# Recognizing a mixed surface on a bacterial pyridoxamine 5'-phosphate oxidase family protein

A surface that mixes aromatic, aliphatic and charged groups asks a binder to cover hydrocarbon without stranding polar atoms that were content in water. Such is the site on this target, a bacterial pyridoxamine 5'-phosphate oxidase family protein. Nothing here is measured in a laboratory: structures and outcomes alike are computed.

Target sequence: MARVLGDTLPKEIMQALDGRYLERKFGSAYLMVTSDADGTPRPCMLSAGEVLARDEKTLRVGLWPHSNTSRNLARGSPVLICFVAPGTVLYVKGRARPLAPVEGVDIARFEVTVTVVESDLHEGLPVVQGISFTSETGDIGPILDGWRRVLAALAAD

Starting binder, a helical miniprotein of 94 residues: GIKEILEKVKNYKSGDKEKFQEIIRGLIKETREIMRAKEVDEEKAEELKEAILAFYKLLKEQDVSKELADPEIKKEYKELIPLAAMFLFGKSDI

The two are predicted to dock like this:
């Protein structure tokens, strides 16, 4: 059974989503779940270049503007973000609101206010790997540059 | 359209800077149109995915260093790659 830790982001999440050391964070993904209008859960994959911890209460997410997840967030869907990585199983629950677009950056921006954080780490059965991906081209430099632009847009007020 | 871009990618031979730039510009345009559209055309999205993946294959199989030495082409390439990655990463959410 998951244990409630509180309503603030733990250090592990703050460090993973601080917009820094993106080269080291490439290849890790996190699951975000929203609710469709009919209540059906909808998963979405996020990288460290598409989500920013603004402070311990607040995440900002950058998404394809008219994706189904963007529509759910624009409607105010409940949000669940699963951070599964070696030694870590954290569930972040919150509520989203849309943010104004940033000129020159083709993303929809959303601010998620954290309401509950839970740990579901199972002692005796440690998690050794989260969700991972790679690049078929091998040259991740342009991807990281694009992530830096998205994260700068997410940081903007 | 997207089918014409795919044919250009499949027939591309390294060294043709104008054709390479046309491919990049076409991919940028079509990707932005799909991402900005209020309704996602699933058929167009699948065609664009195929074109982007064909372009990635072109990059793996051919030496495009001469094309990328051109500063304008390099700038447009740097615009395309993160845009294409965002499209591919988000396509499953259609």
């Amino acid at each position: 059974m998951a244990r409630v830790l509180g309503d603030t982001l733990p250090k592990e999440i703050m460090q993973a989503l601080d917009g820094r050391y993106l080269e080291r964070k490439f290849g890790s993904a996190y699951l975000m779940v929203t609710s469709d209008a009919d209540g059906t859960p909808r998963p979405c994959m996020l990288s460290a270049g598409e989500v920013l911890a603004r402070d311990e209460k607040t995440l900002r997410v950058g998404l394809w503007p008219h994706s189904n997840t963007s529509r759910n967030l624009a409607r105010g869907s409940p949000v669940l973000i699963c951070f599964v990585a070696p030694g870590t199983v954290l569930y972040v629950k919150g509520r989203a609101r849309p943010l104004a677009p940033v000129e020159g950056v083709d993303i929809a921006r959303f601010e998620v206010t954290v309401t509950v954080v839970e740990s579901d780490l199972h002692e005796g059965l440690p998690v050794v790997q989260g969700i991972s991906f790679t690049s078929e081209t091998g040259d991740i430099g342009p991807i990281l540059d694009g992530w830096r632009r998205v994260l700068a847009a997410l940081a903007a007020d | 359209g997207i089918k014409e871009i795919l044919e250009k990618v499949k027939n591309y031979k390294s060294g043709d800077k104008e054709k390479f730039q046309e491919i990049i510009r076409g991919l940028i345009k079509e990707t932005r149109e799909i991402m900005r559209a209020k309704e996602v055309d699933e058929e167009k999205a699948e065609e664009l995915k195929e074109a982007i993946l064909a372009f990635y294959k072109l990059l793996k199989e051919q030496d495009v260093s001469k094309e990328l030495a051109d500063p304008e082409i390099k700038k447009e390439y740097k615009e395309l790659i993160p845009l294409a990655a965002m499209f591919l990463f988000g396509k499953s959410d259609i």

The binder's second helix meets the target's Trp64, His66 and Asp106, while its third touches Glu136 and Thr137. Its fifth helix runs from the target's Pro142 and Ile143, past Met45 and Leu46, to Arg42, Asn68 and Thr69. All substitutions are in the binder, and each variant is compared with the baseline, the best design up to that point.

## 1. Positions 35, 60 and 81

Given phenylalanine in place of Met35, glutamate in place of Lys60 and leucine in place of Ile81, the variant is expected to bind less well than the baseline. Phe35 still lies against the target's Trp64 but lacks methionine's backbone hydrogen bond to it, and Leu81 keeps the contact with Pro142. Glu60, in the third helix, forfeits the salt bridge to the target's Glu136. That charge reversal is a plausible cost, though it is not tested alone.

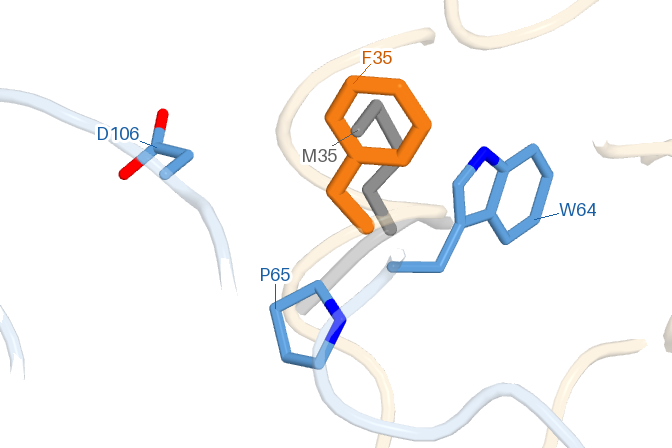
Phenylalanine in place of Met35 near the target's Trp64, Pro65 and Asp106, with the old side chain gray, the new one orange and target residues blue. The close-ups each come from a single predicted structure, whose polar contacts are dashed; the discussion ignores those that don't recur across predictions.

## 2. Position 34

As a result of leucine in place of Ile34, predicted affinity rises. Both isomers rest on the target's Trp64, but the neighbors adjust: binder Thr31 now reaches that ring, and Met35 trades its backbone hydrogen bond for packing against the target's Pro65 and Asp106. Leucine branches farther from the backbone, which may let the second helix settle more closely. Leu34 enters the baseline.

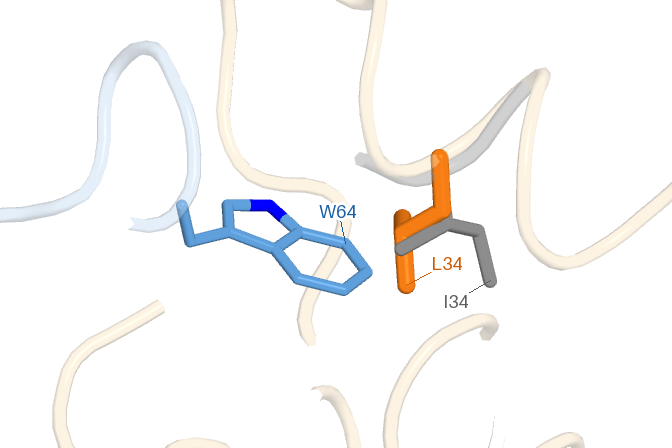
Leucine in place of Ile34 beside the target's Trp64.

## 3. Positions 35, 60 and 89

With glutamine in place of Met35, glutamate in place of Lys60 and glutamine in place of Phe89, the binder is predicted to underperform the baseline badly. Gln35 keeps methionine's packing and adds hydrogen bonds to the target's His66 and Asp106. Glu60, however, sets a negative charge near the target's Glu136. In the fifth helix, Gln89 exchanges packing on the target's Met45, Leu46 and Phe133 for a hydrogen bond to the Met45 backbone. Repulsion and lost nonpolar cover could each contribute.

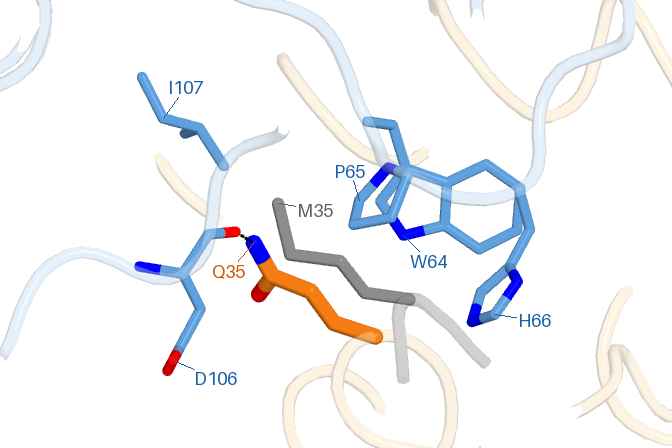
Glutamine in place of Met35 among the target's Trp64, Pro65, His66 and Asp106.

## 4. Positions 34 and 38

If alanine goes in place of Leu34 and valine in place of Lys38, the baseline is expected to be much the better binder. Val38, in a loop, preserves the backbone hydrogen bond to the target's Arg71 and adds contact with His66. Ala34 still touches the target's Trp64, but binder Thr31 and Met86 lose it. A methyl group may be too small to sustain the packing around the indole, although valine could share the blame.

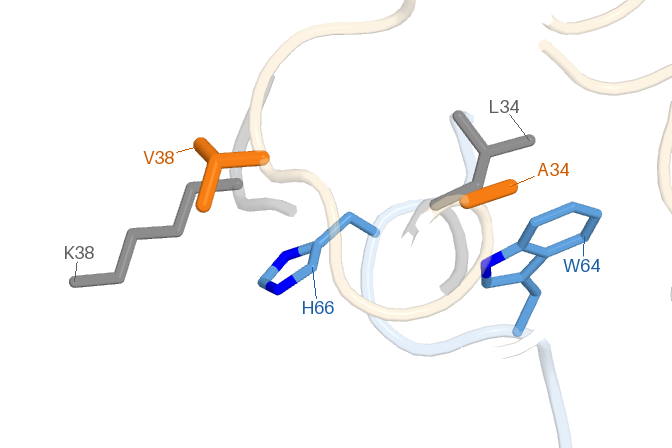
Valine in place of Lys38 and alanine in place of Leu34, with the target's Trp64 and His66.

## 5. Positions 36, 40 and 78

Given glutamate in place of Arg36, isoleucine in place of Val40 and serine in place of Lys78, the variant is expected to fall far short of the baseline. Positions 40 and 78 only graze the target, before and after. Arg36, on the second helix, forms a salt bridge with the target's Asp106, whereas glutamate brings two carboxylates together. Turning attraction into repulsion is the likeliest explanation.

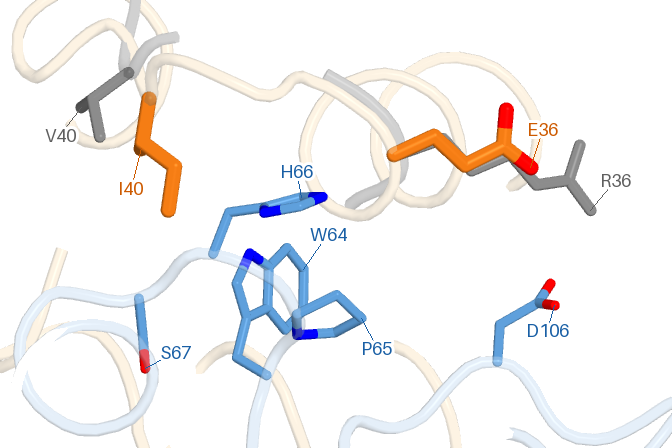
Glutamate in place of Arg36 and isoleucine in place of Val40, with the target's Trp64, His66 and Asp106.

## 6. Positions 82, 89 and 94

As a result of glycine in place of Pro82, methionine in place of Phe89 and histidine in place of Ile94, predicted affinity drops sharply. Gly82 gives up proline's packing on the target's Pro142 and Gly146. Met89 retains the target's Phe133 but releases Met45 and Leu46, and the terminal His94 leaves Trp64. Nonpolar contact thins at three places at once, so the loss cannot be assigned to any one.

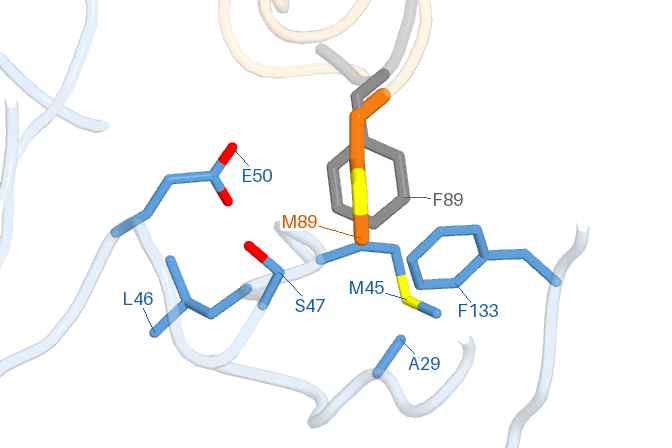
Methionine in place of Phe89 near the target's Met45, Leu46 and Phe133.

## 7. Positions 81 and 89

With tyrosine in place of Ile81 and asparagine in place of Phe89, the binder is predicted to do far worse than the baseline. In the baseline, these fifth-helix residues cover two nonpolar patches on the target: Pro142 and Ile143, and Met45, Leu46 and Phe133. The variant cannot be placed reliably on the target, so contacts offer no explanation. Tyrosine may crowd the first patch, or asparagine may be too small and polar for the second.

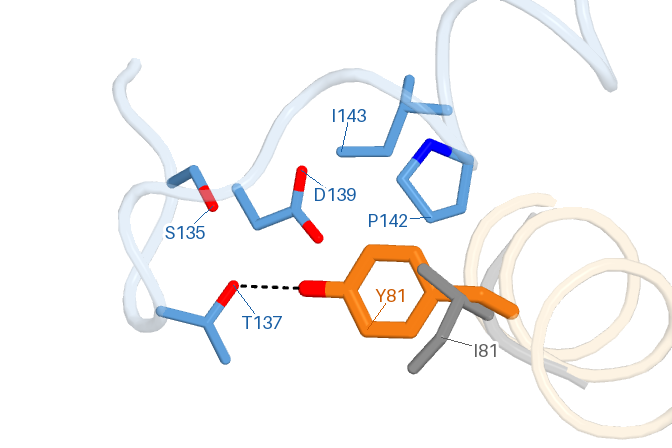
Tyrosine in place of Ile81, with the target's Thr137, Asp139, Pro142 and Ile143.

## 8. Positions 82 and 86

If alanine goes in place of Pro82 and phenylalanine in place of Met86, the baseline is expected to be outperformed. Phe86 keeps methionine's contacts with the target's Leu63, Trp64 and Ile107 and extends to Glu50. Ala82 only brushes the target, but nearby Lys78 now packs on the target's Pro142. The rigid ring may fill its space better, and alanine may favor a more regular helix; their effects are not separated. Both are carried forward.

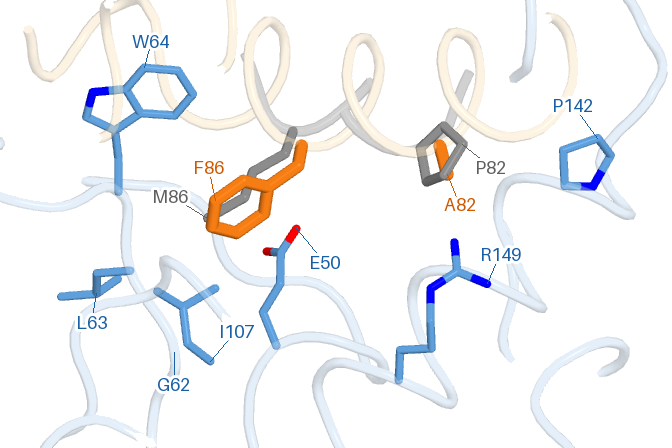
Phenylalanine in place of Met86 and alanine in place of Pro82, with the target's Glu50, Leu63, Trp64, Ile107 and Pro142.

## 9. Position 87

Given tyrosine in place of Phe87, the variant is expected to bind much more weakly than the baseline. Either ring packs on the target's Trp64 from the fifth helix, and the contacts do not explain the loss. The only chemical difference is a hydroxyl, which gains no hydrogen bond to the target and may be costly to accommodate or to strip of water.

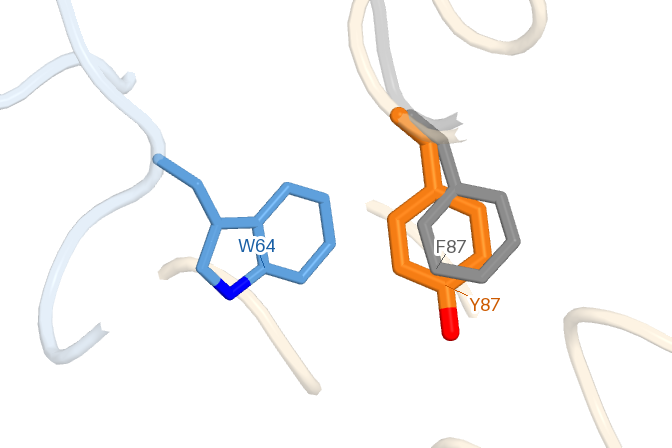
Tyrosine in place of Phe87 beside the target's Trp64.

## 10. Positions 86 and 92

As a result of histidine in place of Phe86 and phenylalanine in place of Ser92, computed affinity falls. Position 92 makes no lasting contact with either side chain. His86 hydrogen-bonds to the target's Glu50 and touches Val150, but abandons Leu63, Trp64 and Ile107. Even with a new salt bridge from binder Lys91 to Glu50, polar pairing seems a poor exchange for that nonpolar packing.

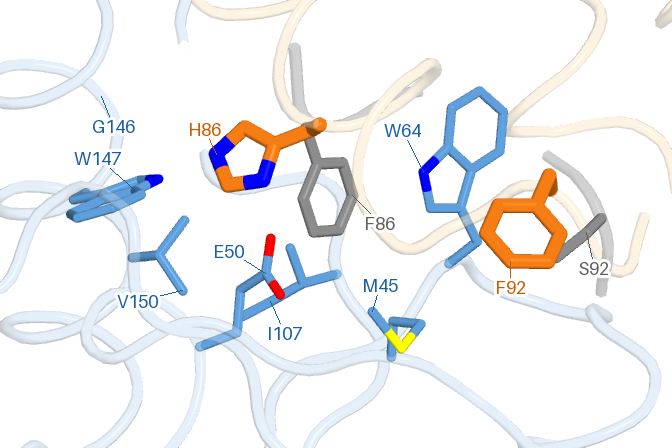
Histidine in place of Phe86 and phenylalanine in place of Ser92, with the target's Glu50, Trp64, Ile107 and Val150.

## 11. Positions 38, 40 and 87

With methionine in place of Lys38, threonine in place of Val40 and methionine in place of Phe87, the binder is predicted to underperform the baseline. In the loop, Met38 takes over the packing on the target's His66, and Thr40 hydrogen-bonds to Arg71. Met87 still meets the target's Trp64, but binder Phe89 slips off Leu46 and Ser47. A flexible chain at 87 may support the fifth helix less well than a phenyl ring does.

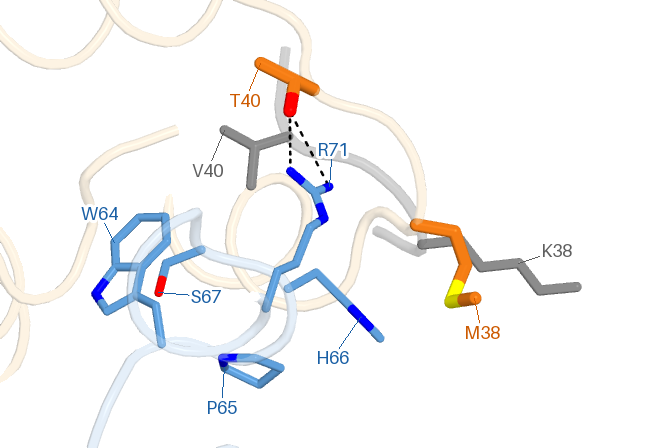
Threonine in place of Val40 and methionine in place of Lys38, near the target's His66 and Arg71.

## 12. Positions 40, 59 and 87

If alanine goes in place of Val40, valine in place of Leu59 and tryptophan in place of Phe87, the baseline is expected to remain far the stronger binder. Ala40 loosens the contact with the target's His66, while position 59 skims Thr137 either way. Trp87 stays on the target's Trp64, yet binder Tyr56 loses Thr137 and Phe89 loses Leu46. The larger ring may displace its surroundings, consistent with a close fit for phenylalanine.

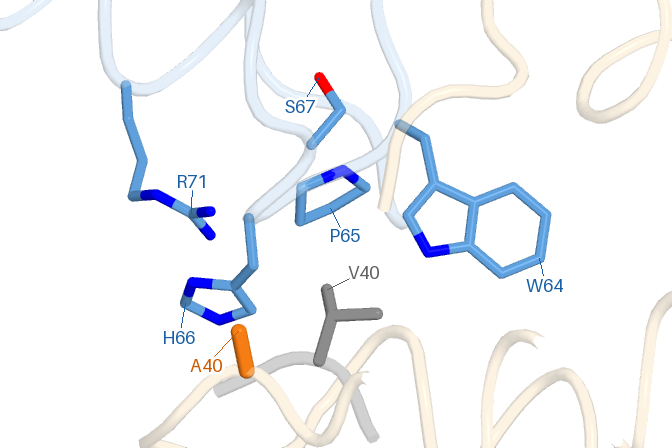
Alanine in place of Val40 near the target's His66 and Arg71.

## 13. Positions 35, 56 and 90

Given glutamine in place of Met35, asparagine in place of Tyr56 and valine in place of Gly90, the variant is expected to surpass the baseline. Gln35 preserves packing on the target's Trp64, Pro65 and Asp106 and adds a hydrogen bond to the Asp106 backbone. Val90 brings a side chain to Trp64 where glycine had none. Asn56 keeps the contact with the target's Thr137, now joined by binder Leu59, and binder Tyr77 hydrogen-bonds to Asp139.

The three share the credit and all enter the baseline. Glutamine also appears in variant 3, which suggests that the loss there came from its companions.

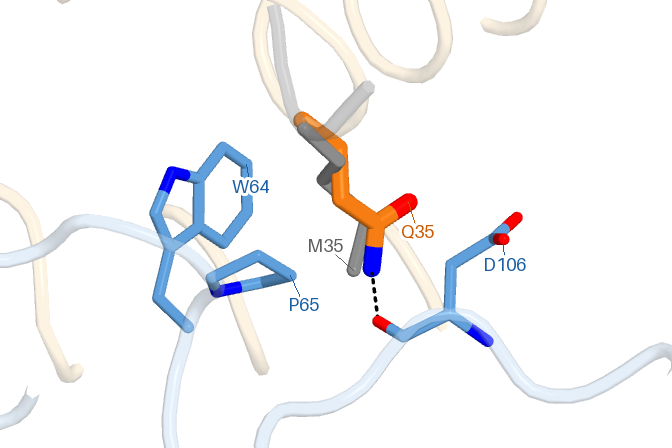
Glutamine in place of Met35 against the target's Trp64, Pro65 and Asp106.

## 14. Position 35

As a result of tyrosine in place of Gln35, much predicted affinity is lost. Tyrosine retains only the target's Trp64, giving up Pro65 and both the packing and the hydrogen bond at Asp106. Binder Arg36 also stops packing on Asp106. Phenylalanine in variant 1 likewise touches only Trp64, so a slender chain appears to suit this space better than a ring.

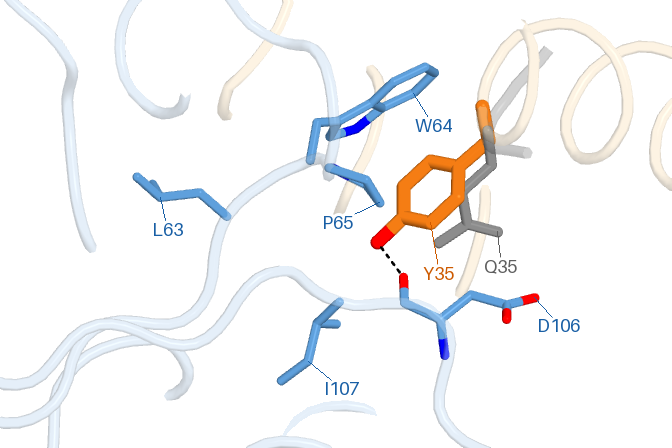
Tyrosine in place of Gln35 near the target's Trp64, Pro65 and Asp106.

## 15. Positions 40, 89 and 93

With leucine in place of Val40, methionine in place of Phe89 and glutamine in place of Asp93, the binder is predicted to trail the baseline. Leu40 remains peripheral. Met89 holds the target's Met45 and Phe133 but misses Leu46, Ser47 and Glu50. Gln93, at the end of the fifth helix, finds the target's Cys44, Leu63 and Trp64 backbone, but a neutral amide cannot keep aspartate's salt bridge to Arg42. The lost charge and lost ring may both matter.

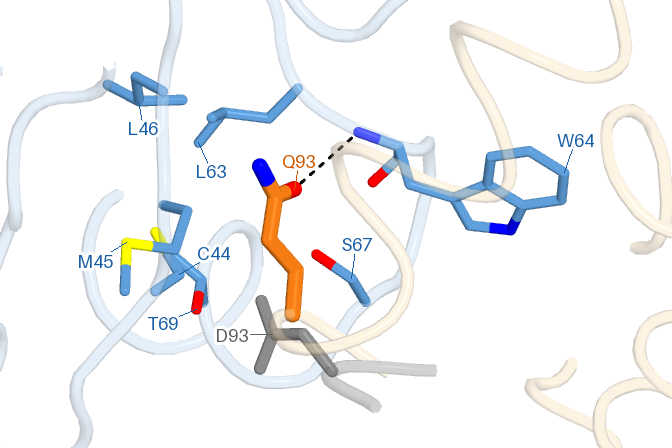
Glutamine in place of Asp93 among the target's Cys44, Leu63, Trp64 and Thr69.

## 16. Positions 34 and 59

If asparagine goes in place of Leu34 and methionine in place of Leu59, the baseline is expected to bind far better. Asn34 replaces packing on the target's Trp64 with a hydrogen bond, and Met59 keeps only a glancing contact with Thr137. Together with the isoleucine and alanine cases, this suggests that position 34 needs hydrocarbon of a particular size and shape.

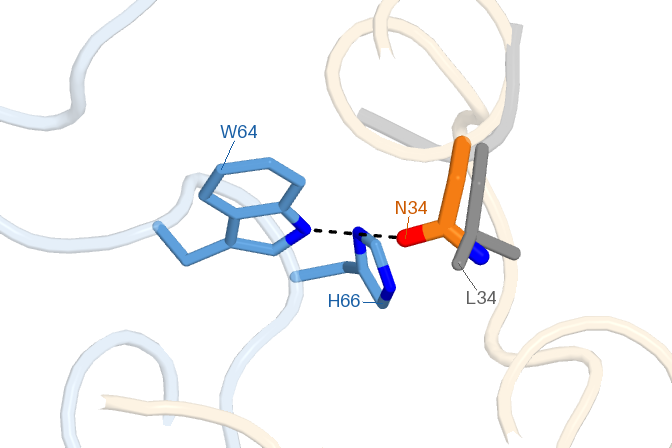
Asparagine in place of Leu34 beside the target's Trp64 and His66.

## What this target wants from a binder

The best design is variant 13, which carries Leu34, Gln35, Asn56, Ala82, Phe86 and Val90. It is predicted, with a confidently modelled interface, to bind far better than the starting design.

Final sequence: GIKEILEKVKNYKSGDKEKFQEIIRGLIKETRELQRAKEVDEEKAEELKEAILAFNKLLKEQDVSKELADPEIKKEYKELIALAAFFLFVKSDI

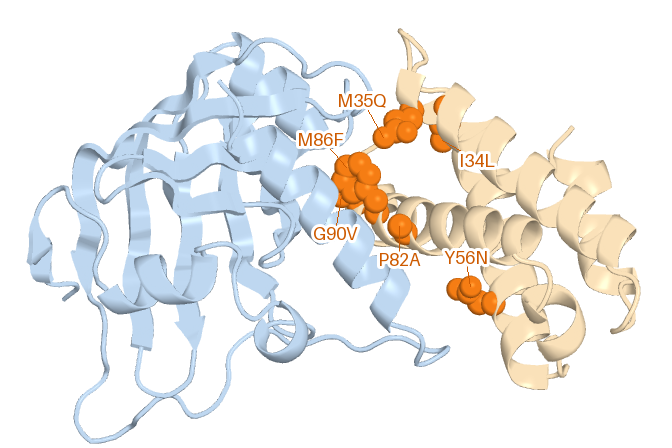
The final complex, with the target pale blue, the binder pale orange and side chains that differ from the start as orange spheres.

The predictions favor a close, largely nonpolar enclosure of the target's Trp64, built from binder Leu34, Phe86, Phe87, Val90 and Ile94. Beside it, they favor a slender side chain such as Gln35, reaching the target's Pro65 and the Asp106 backbone. The fifth helix extends the cover, with Phe89 over the target's Met45, Leu46 and Phe133, and Ile81 and Ala85 against Pro142 and Ile143. Complementary charges complete the interface: binder Arg36 with the target's Asp106, and binder Asp93 with Arg42, supported by hydrogen bonds to Asn68 and Thr69.

The clearest evidence, from single substitutions, favors leucine over isoleucine at 34 and disfavors tyrosine at 35 or 87. Combined substitutions argue less directly against acidic residues at 36 or 60, small or polar residues at 34, histidine at 86, and replacing Phe87, Phe89 or Asp93. Across these variants, the predictions favor hydrogen bonds that add to existing packing over those that take its place.